User: What is the starting design, and how does it sit on the Peptidase M15A C-terminal domain-containing protein from a Deltaproteobacteria bacterium?

Target: MVNWKYVKYFKPEEFDDPLYPGSGRLIDGVLLYMLVRLREETGWPIRPHHEVGGCVDVDGSHGHAENSYHLLENGAMAVDFHFITTASFREQFYAVCNAGFPGIGVYQDWAHPGFHVDRRPKNRTQIWKRENGKYIYILR

Starting binder: MSLSKEELKEKISELSKEQKEELKELAEVFLRSNGNFSPDLFAALVAAIVVNKQSFDEFLASNEIDEEAVEELKGLSAEEIAEIIVEVLSE

Reply: This 91-residue minibinder lays its second, third and fourth helices against a target patch that includes Phe89, Phe93, Tyr94 and Cys97. Acidic binder residues pair with target Arg90 and Arg124, and binder backbone hydrogen-bonds to target Lys129. All structures and outcomes here are computational predictions, not measurements, and only experiments could confirm them. Below, residues numbered 89 or higher are the target's, and lower ones are the binder's unless stated.

User: What does E25Y+R32V+F56Q+D57Y do? Glu25 pairs with Arg90, and Phe56 rests on Phe89, Arg90 and Phe93. Asp57 grazes Gln108, while Arg32 has no stable partner.

Reply: It is expected to reduce affinity greatly, and no reliable pose emerges. Removing a salt bridge and an aromatic anchor could explain this, but the mutations are not separated.

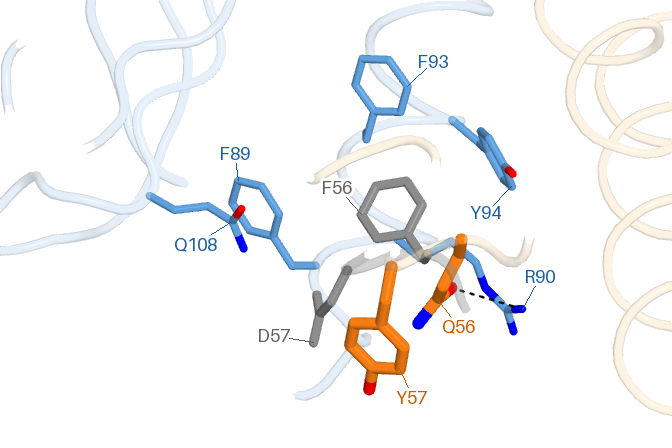
F56Q and D57Y near target Phe89, Arg90 and Phe93, with old side chains gray, new ones orange and target residues blue. These views use one predicted model apiece and draw its polar contacts as dashes; the description keeps to bonds found in a majority of the models.

User: And E25A+V29I+N36H+F56V? Besides Glu25 and Phe56, this changes Val29, on Tyr94 and Asn98, and loop residue Asn36, which skims Cys97 through Gly100.

Reply: The calculation disfavors it. His36 reaches Gly100, but Ala25 loses the salt bridge, Ile29 leaves Asn98, and Val56 meets only Arg90 and Tyr94. The smaller side chains probably cover the patch less well.

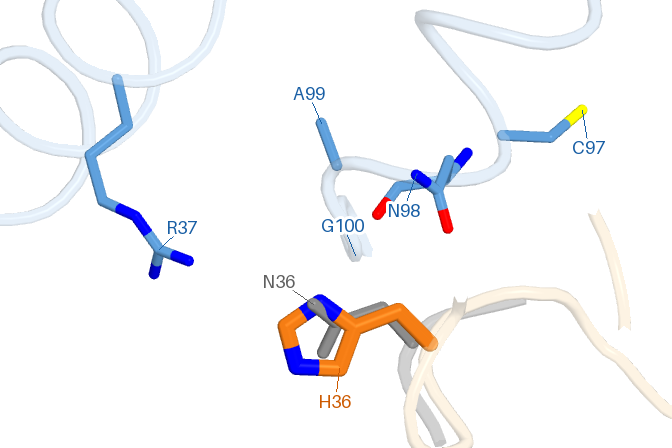
N36H beside target Asn98, Ala99 and Gly100.

User: What about F56K alone, replacing the ring against Phe89, Arg90 and Phe93?

Reply: It is strongly disfavored, with no dependable binding mode. Lysine would put a positive charge among aromatic rings and beside Arg90, so this site likely needs a nonpolar group.

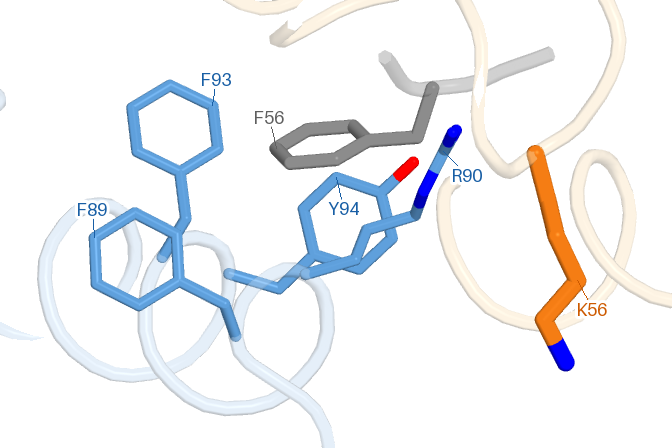
F56K with target Phe89, Arg90, Phe93 and Tyr94.

User: How does F37M fare? Phe37 sits in a loop, against Cys97.

Reply: It is expected to enhance affinity and becomes the incumbent, the design to beat. Met37 contacts Cys97 and Asn98, and new hydrogen bonds link positions 36 and 37 to Asn98, and Asn34 to target Arg37. Flexible methionine may let the loop settle closer than a rigid ring allows.

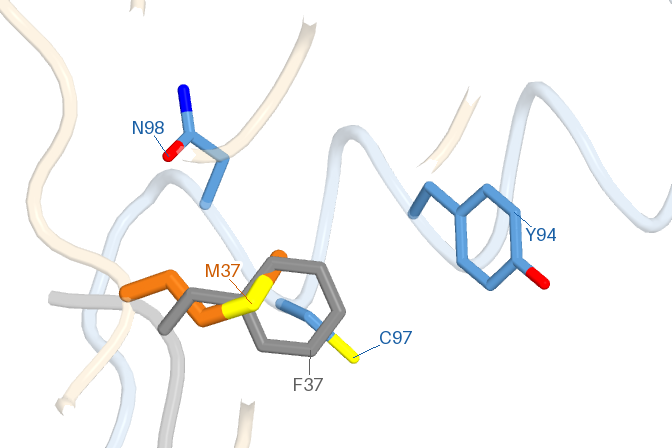
F37M near target Tyr94, Cys97 and Asn98.

User: On that background, what of E25K+L41E+L60T? Glu25 pairs with Arg90, Leu41 touches Cys97 and Thr125, and Leu60 touches Val106.

Reply: The calculation heavily disfavors it and finds no convincing pose. Lys25 could repel Arg90, while Glu41 and Thr60 would bring polar groups into nonpolar packing sites.

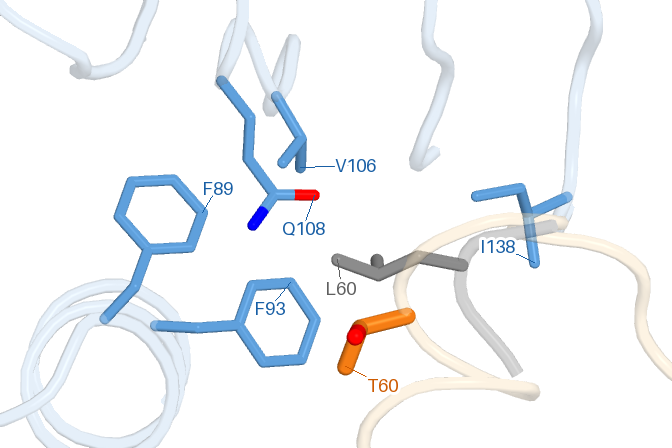
L60T, laid onto the earlier design's pose, near target Phe89, Phe93 and Val106.

User: What happens with N63G, where loop residue Asn63 leans on Ile136?

Reply: It is expected to reduce affinity. Gly63 only brushes Ile136 through Ile138, and the Phe59–Phe93, Leu60–Val106 and Ser62–Lys129 contacts disappear. In this background, glycine may loosen the end of the fourth helix.

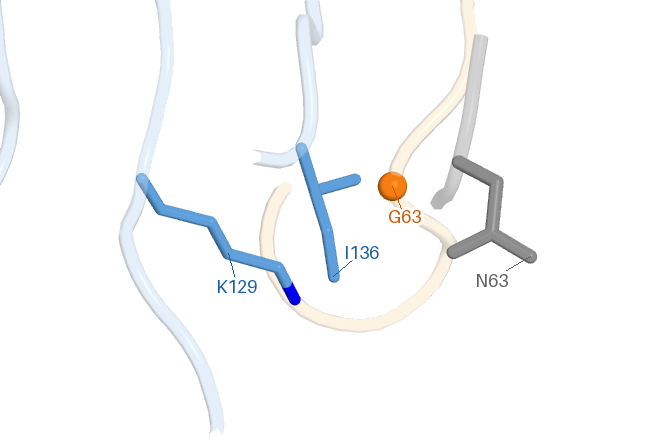
N63G near target Lys129 and Ile136.

User: And E22Y+L26Y+E64A? Glu22 now pairs with Arg90, Leu26 lies on Tyr94, and Glu64 grazes Tyr137 and Ile138.

Reply: This variant is sharply disfavored. The tyrosines keep the same packing partners, but the Glu22 salt bridge goes, as do the hydrogen bonds from Asn34 and Asn36. Extra bulk apparently cannot make up for those losses.

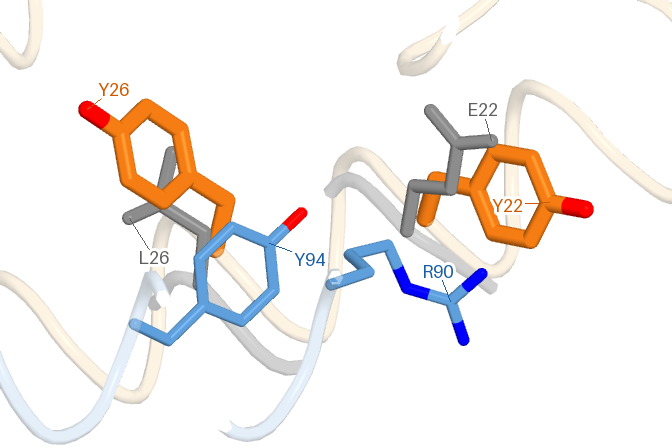
E22Y and L26Y with target Arg90 and Tyr94.

User: How about L41I+L45I+S62A+N63G? Leu41 contacts Cys97 and Thr125, Leu45 contacts Phe93, Ser62 has a backbone hydrogen bond to Lys129, and Asn63 touches Ile136.

Reply: The calculation favors it, so all four mutations carry forward. Ile41 shifts to Phe93 and Ile127, while the other three touch only lightly. Glu22 and Phe56 gain contact with Tyr94, and Asp40 with Leu139, suggesting a better overall seating. N63G was disfavored alone, so its companions may offset it or change its effect.

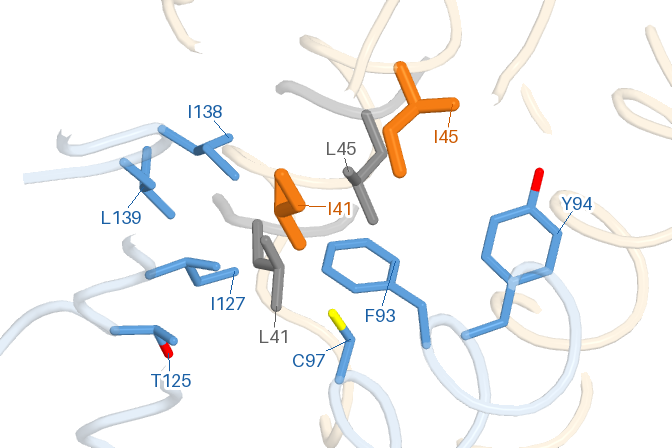
L41I and L45I near target Phe93, Cys97 and Ile127.

User: What does E22L+M37H+D40F+I45M do? Glu22 and Asp40 pair with Arg90 and Arg124, Met37 rests on Tyr94 and Cys97, and Ile45 skims Phe93 and Tyr94.

Reply: It is expected to reduce affinity severely, and its placement is uncertain. Removing two salt-bridging acids at once is a plausible cause.

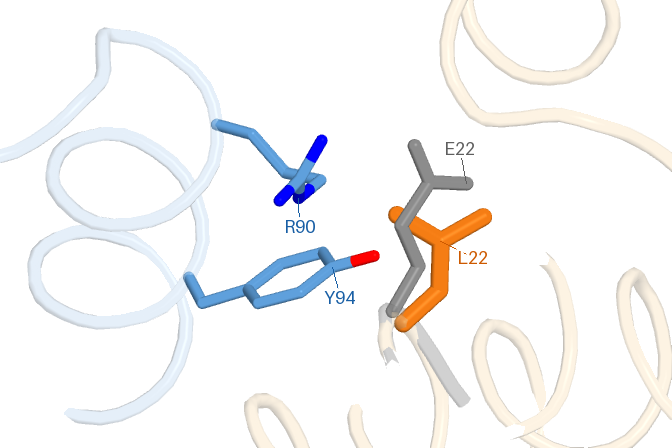
E22L with target Arg90 and Tyr94.

User: And V29I+D40Y+F59T? Val29 covers Tyr94 and Asn98, Asp40 pairs with Arg124, and Phe59 lies against Ile138.

Reply: It is strongly disfavored. Ile29 keeps both partners, but Tyr40 trades the salt bridge for a hydrogen bond, and Thr59 scarcely reaches Ile138. Those two changes look the likelier causes.

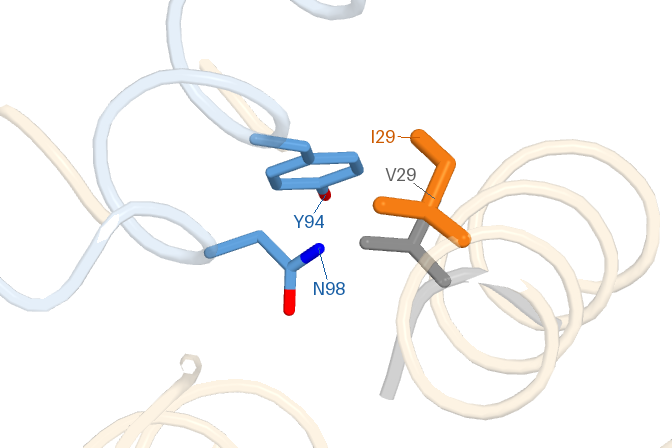
V29I with target Tyr94 and Asn98.

User: What about E22I+L26V+A62L+G63P? Glu22 engages Arg90 and Tyr94, Leu26 touches Tyr94, and Ala62 and Gly63 graze Lys129.

Reply: The calculation disfavors it by a wide margin, yielding no trustworthy pose. A salt bridge is removed, two β-branched residues may strain the second helix, and proline may distort the loop.

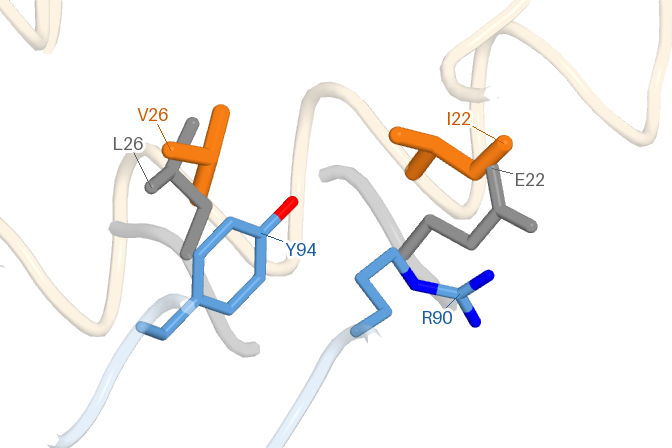
E22I and L26V with target Arg90 and Tyr94.

User: How does V29N+N36S+F59M+I65G compare? Val29 rests on Tyr94 and Asn98, Asn36 skims Asn98, Phe59 contacts Ile138, and Ile65 contacts Ile138 and Leu139.

Reply: It is expected to reduce affinity greatly. Asn29 hydrogen-bonds to Asn98, Ser36 touches it, and Gly65 bonds to the Tyr137 backbone. However, positions 29, 59 and 65 give up nonpolar packing, which probably matters more.

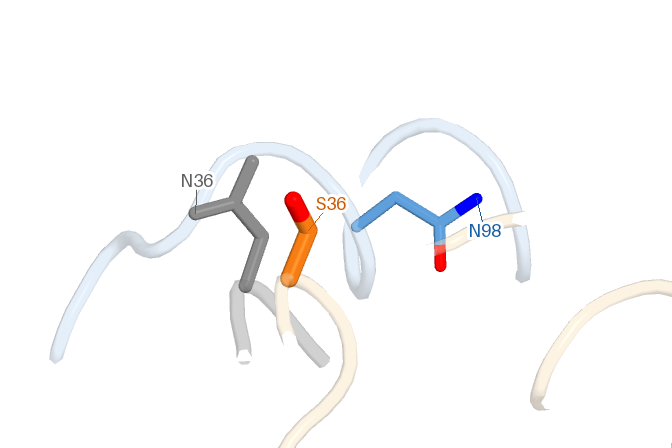
N36S beside target Asn98.

User: What of F56Y? Phe56 now sits against Arg90, Phe93 and Tyr94.

Reply: It is heavily disfavored. Tyr56 keeps all three partners, so its contacts do not explain the drop. The hydroxyl may be costly to bury or may nudge the binder, since the Glu22–Tyr94, Asp40–Leu139 and Ile41–Phe93 contacts vanish.

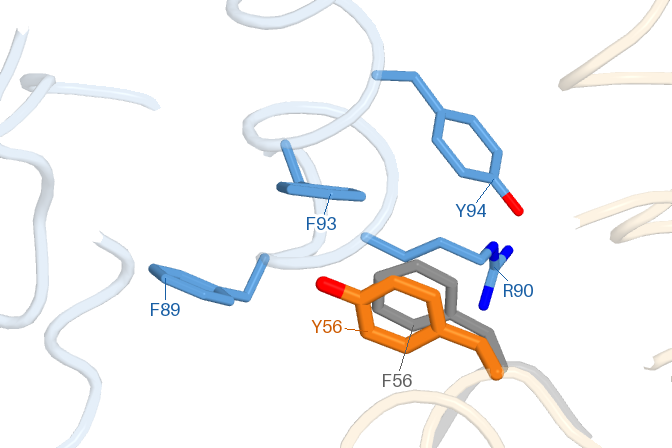
F56Y among target Phe89, Arg90, Phe93 and Tyr94.

User: And I12L+N36R+S38D? Ile12 has no lasting target contact, Asn36 brushes Asn98 and its neighbors, and Ser38 brushes Thr125 and Leu139.

Reply: It is expected to enhance affinity and becomes the incumbent. Arg36 forms a salt bridge with target Glu41, despite lying near the like charge of target Arg37. Asp38 hydrogen-bonds to Thr125's side chain and backbone. Turning glancing contacts into specific polar ones probably helps, though no mutation is isolated.

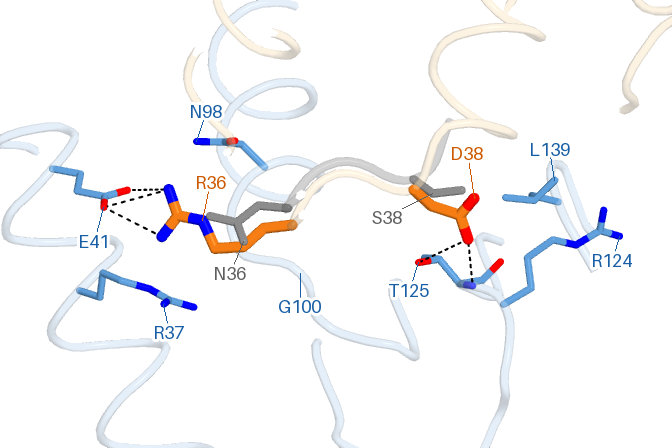
N36R and S38D near target Arg37, Glu41 and Thr125.

User: What does E22M+S33N+D40E do? Glu22 and Asp40 pair with Arg90 and Arg124, and Ser33 grazes Asn98.

Reply: The calculation strongly disfavors it. Asn33 makes only light contact, and both salt bridges disappear. Glu40 keeps its charge but touches only Leu139, suggesting that side-chain length matters too.

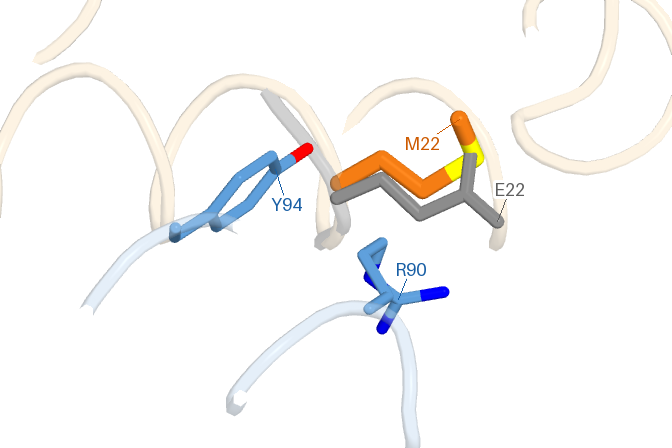
E22M with target Arg90 and Tyr94.

User: How about R36T+A62G+E64K? Arg36 pairs with target Glu41, Ala62 skims Lys129, and Glu64 skims Tyr137 and Ile138.

Reply: It is expected to reduce affinity sharply. Thr36 hydrogen-bonds to Asn98 but surrenders the salt bridge. Gly62 and Lys64 remain peripheral, although a second consecutive glycine could also loosen the helix end.

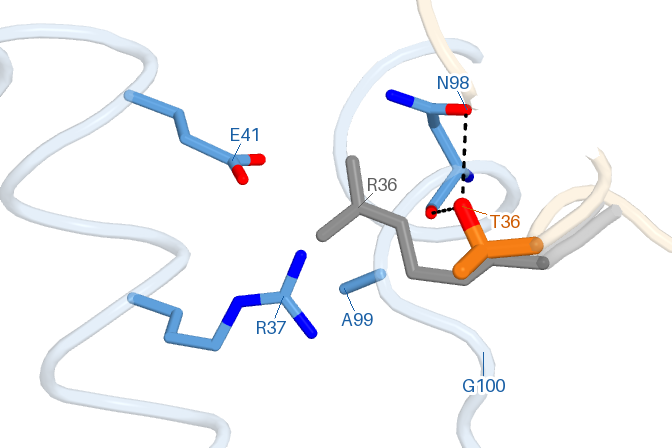
R36T near target Arg37, Glu41 and Asn98.

User: What about K53G, where loop residue Lys53 has no steady target partner?

Reply: Predicted affinity is essentially unchanged, and the incumbent stays. Gly53 has no partner either, consistent with a position outside the interface.

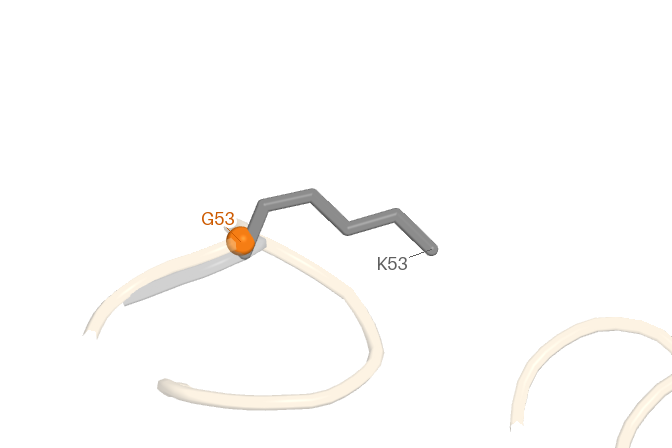
K53G, with no target residue close enough to draw.

User: And L26K+I41L+L60V+A62I? Leu26 touches Tyr94, Ile41 touches Ile127, Leu60 covers Phe89 and Val106, and Ala62 grazes Lys129.

Reply: It is heavily disfavored. Leu41 adds contacts, but Val60 swaps its packing partners for Phe93, and Ile62 finds none. Lys26 puts a positive charge near Arg90, and Glu25 loses its salt bridge there. Asp57 gains one, but that apparently does not compensate.

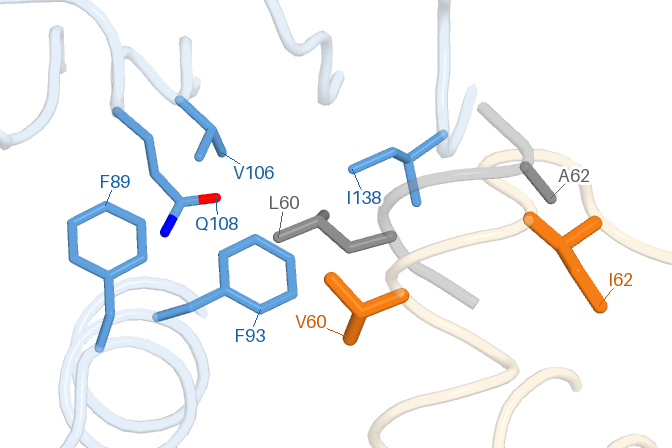
L60V and A62I near target Phe89, Phe93 and Val106.

User: How does E25L+D40K+L60V+I65P fare? Glu25 and Asp40 pair with Arg90 and Arg124, Leu60 covers Phe89 and Val106, and Ile65 contacts Ile138 and Leu139.

Reply: It is expected to reduce affinity greatly. Both salt bridges go, Val60 keeps only its backbone hydrogen bond to Lys129, and Pro65 makes faint contact. Charge pairing and packing probably suffer together.

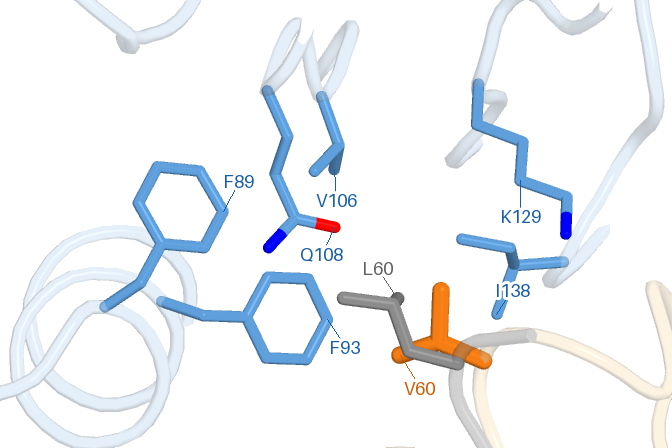
L60V near target Phe89, Val106 and Lys129.

User: Which design comes out best overall?

Reply: The incumbent, carrying I12L+N36R+F37M+S38D+L41I+L45I+S62A+N63G. It is expected to bind far more tightly than the start, and its modelled interface is confident.

Final binder: MSLSKEELKEKLSELSKEQKEELKELAEVFLRSNGRMDPDIFAAIVAAIVVNKQSFDEFLAAGEIDEEAVEELKGLSAEEIAEIIVEVLSE

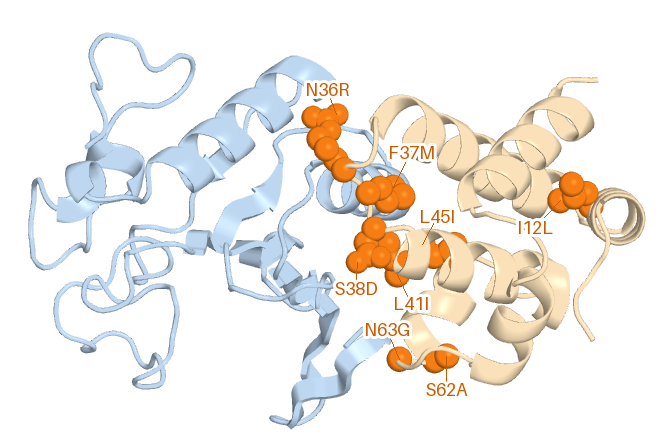
The final complex, with the target pale blue, the binder pale orange and side chains that differ from the start as orange spheres.

User: What does this target want from a binder?

Reply: The predictions favor a nonpolar center ringed by matched charges. Single mutations give the clearest evidence: phenylalanine over lysine or tyrosine at binder position 56, against target Arg90, Phe93 and Tyr94, and methionine over phenylalanine at 37, against Cys97 and Asn98.

The rest is inferred from combined mutations. The predictions favor Leu26 and Val29 on target Tyr94, Ile41 on Ile127, Leu60 on Phe89 and Val106, and Phe59 and Ile65 on Ile138, with the backbone at 60 and 61 bonding to Lys129. Around these, they favor Glu22 and Glu25 for target Arg90, Asp40 for Arg124, Asp38 for Thr125, and Arg36 for target Glu41.

They argue against removing those acids, putting positive charge beside Arg90 or Arg124, and shrinking the packing residues or making them polar.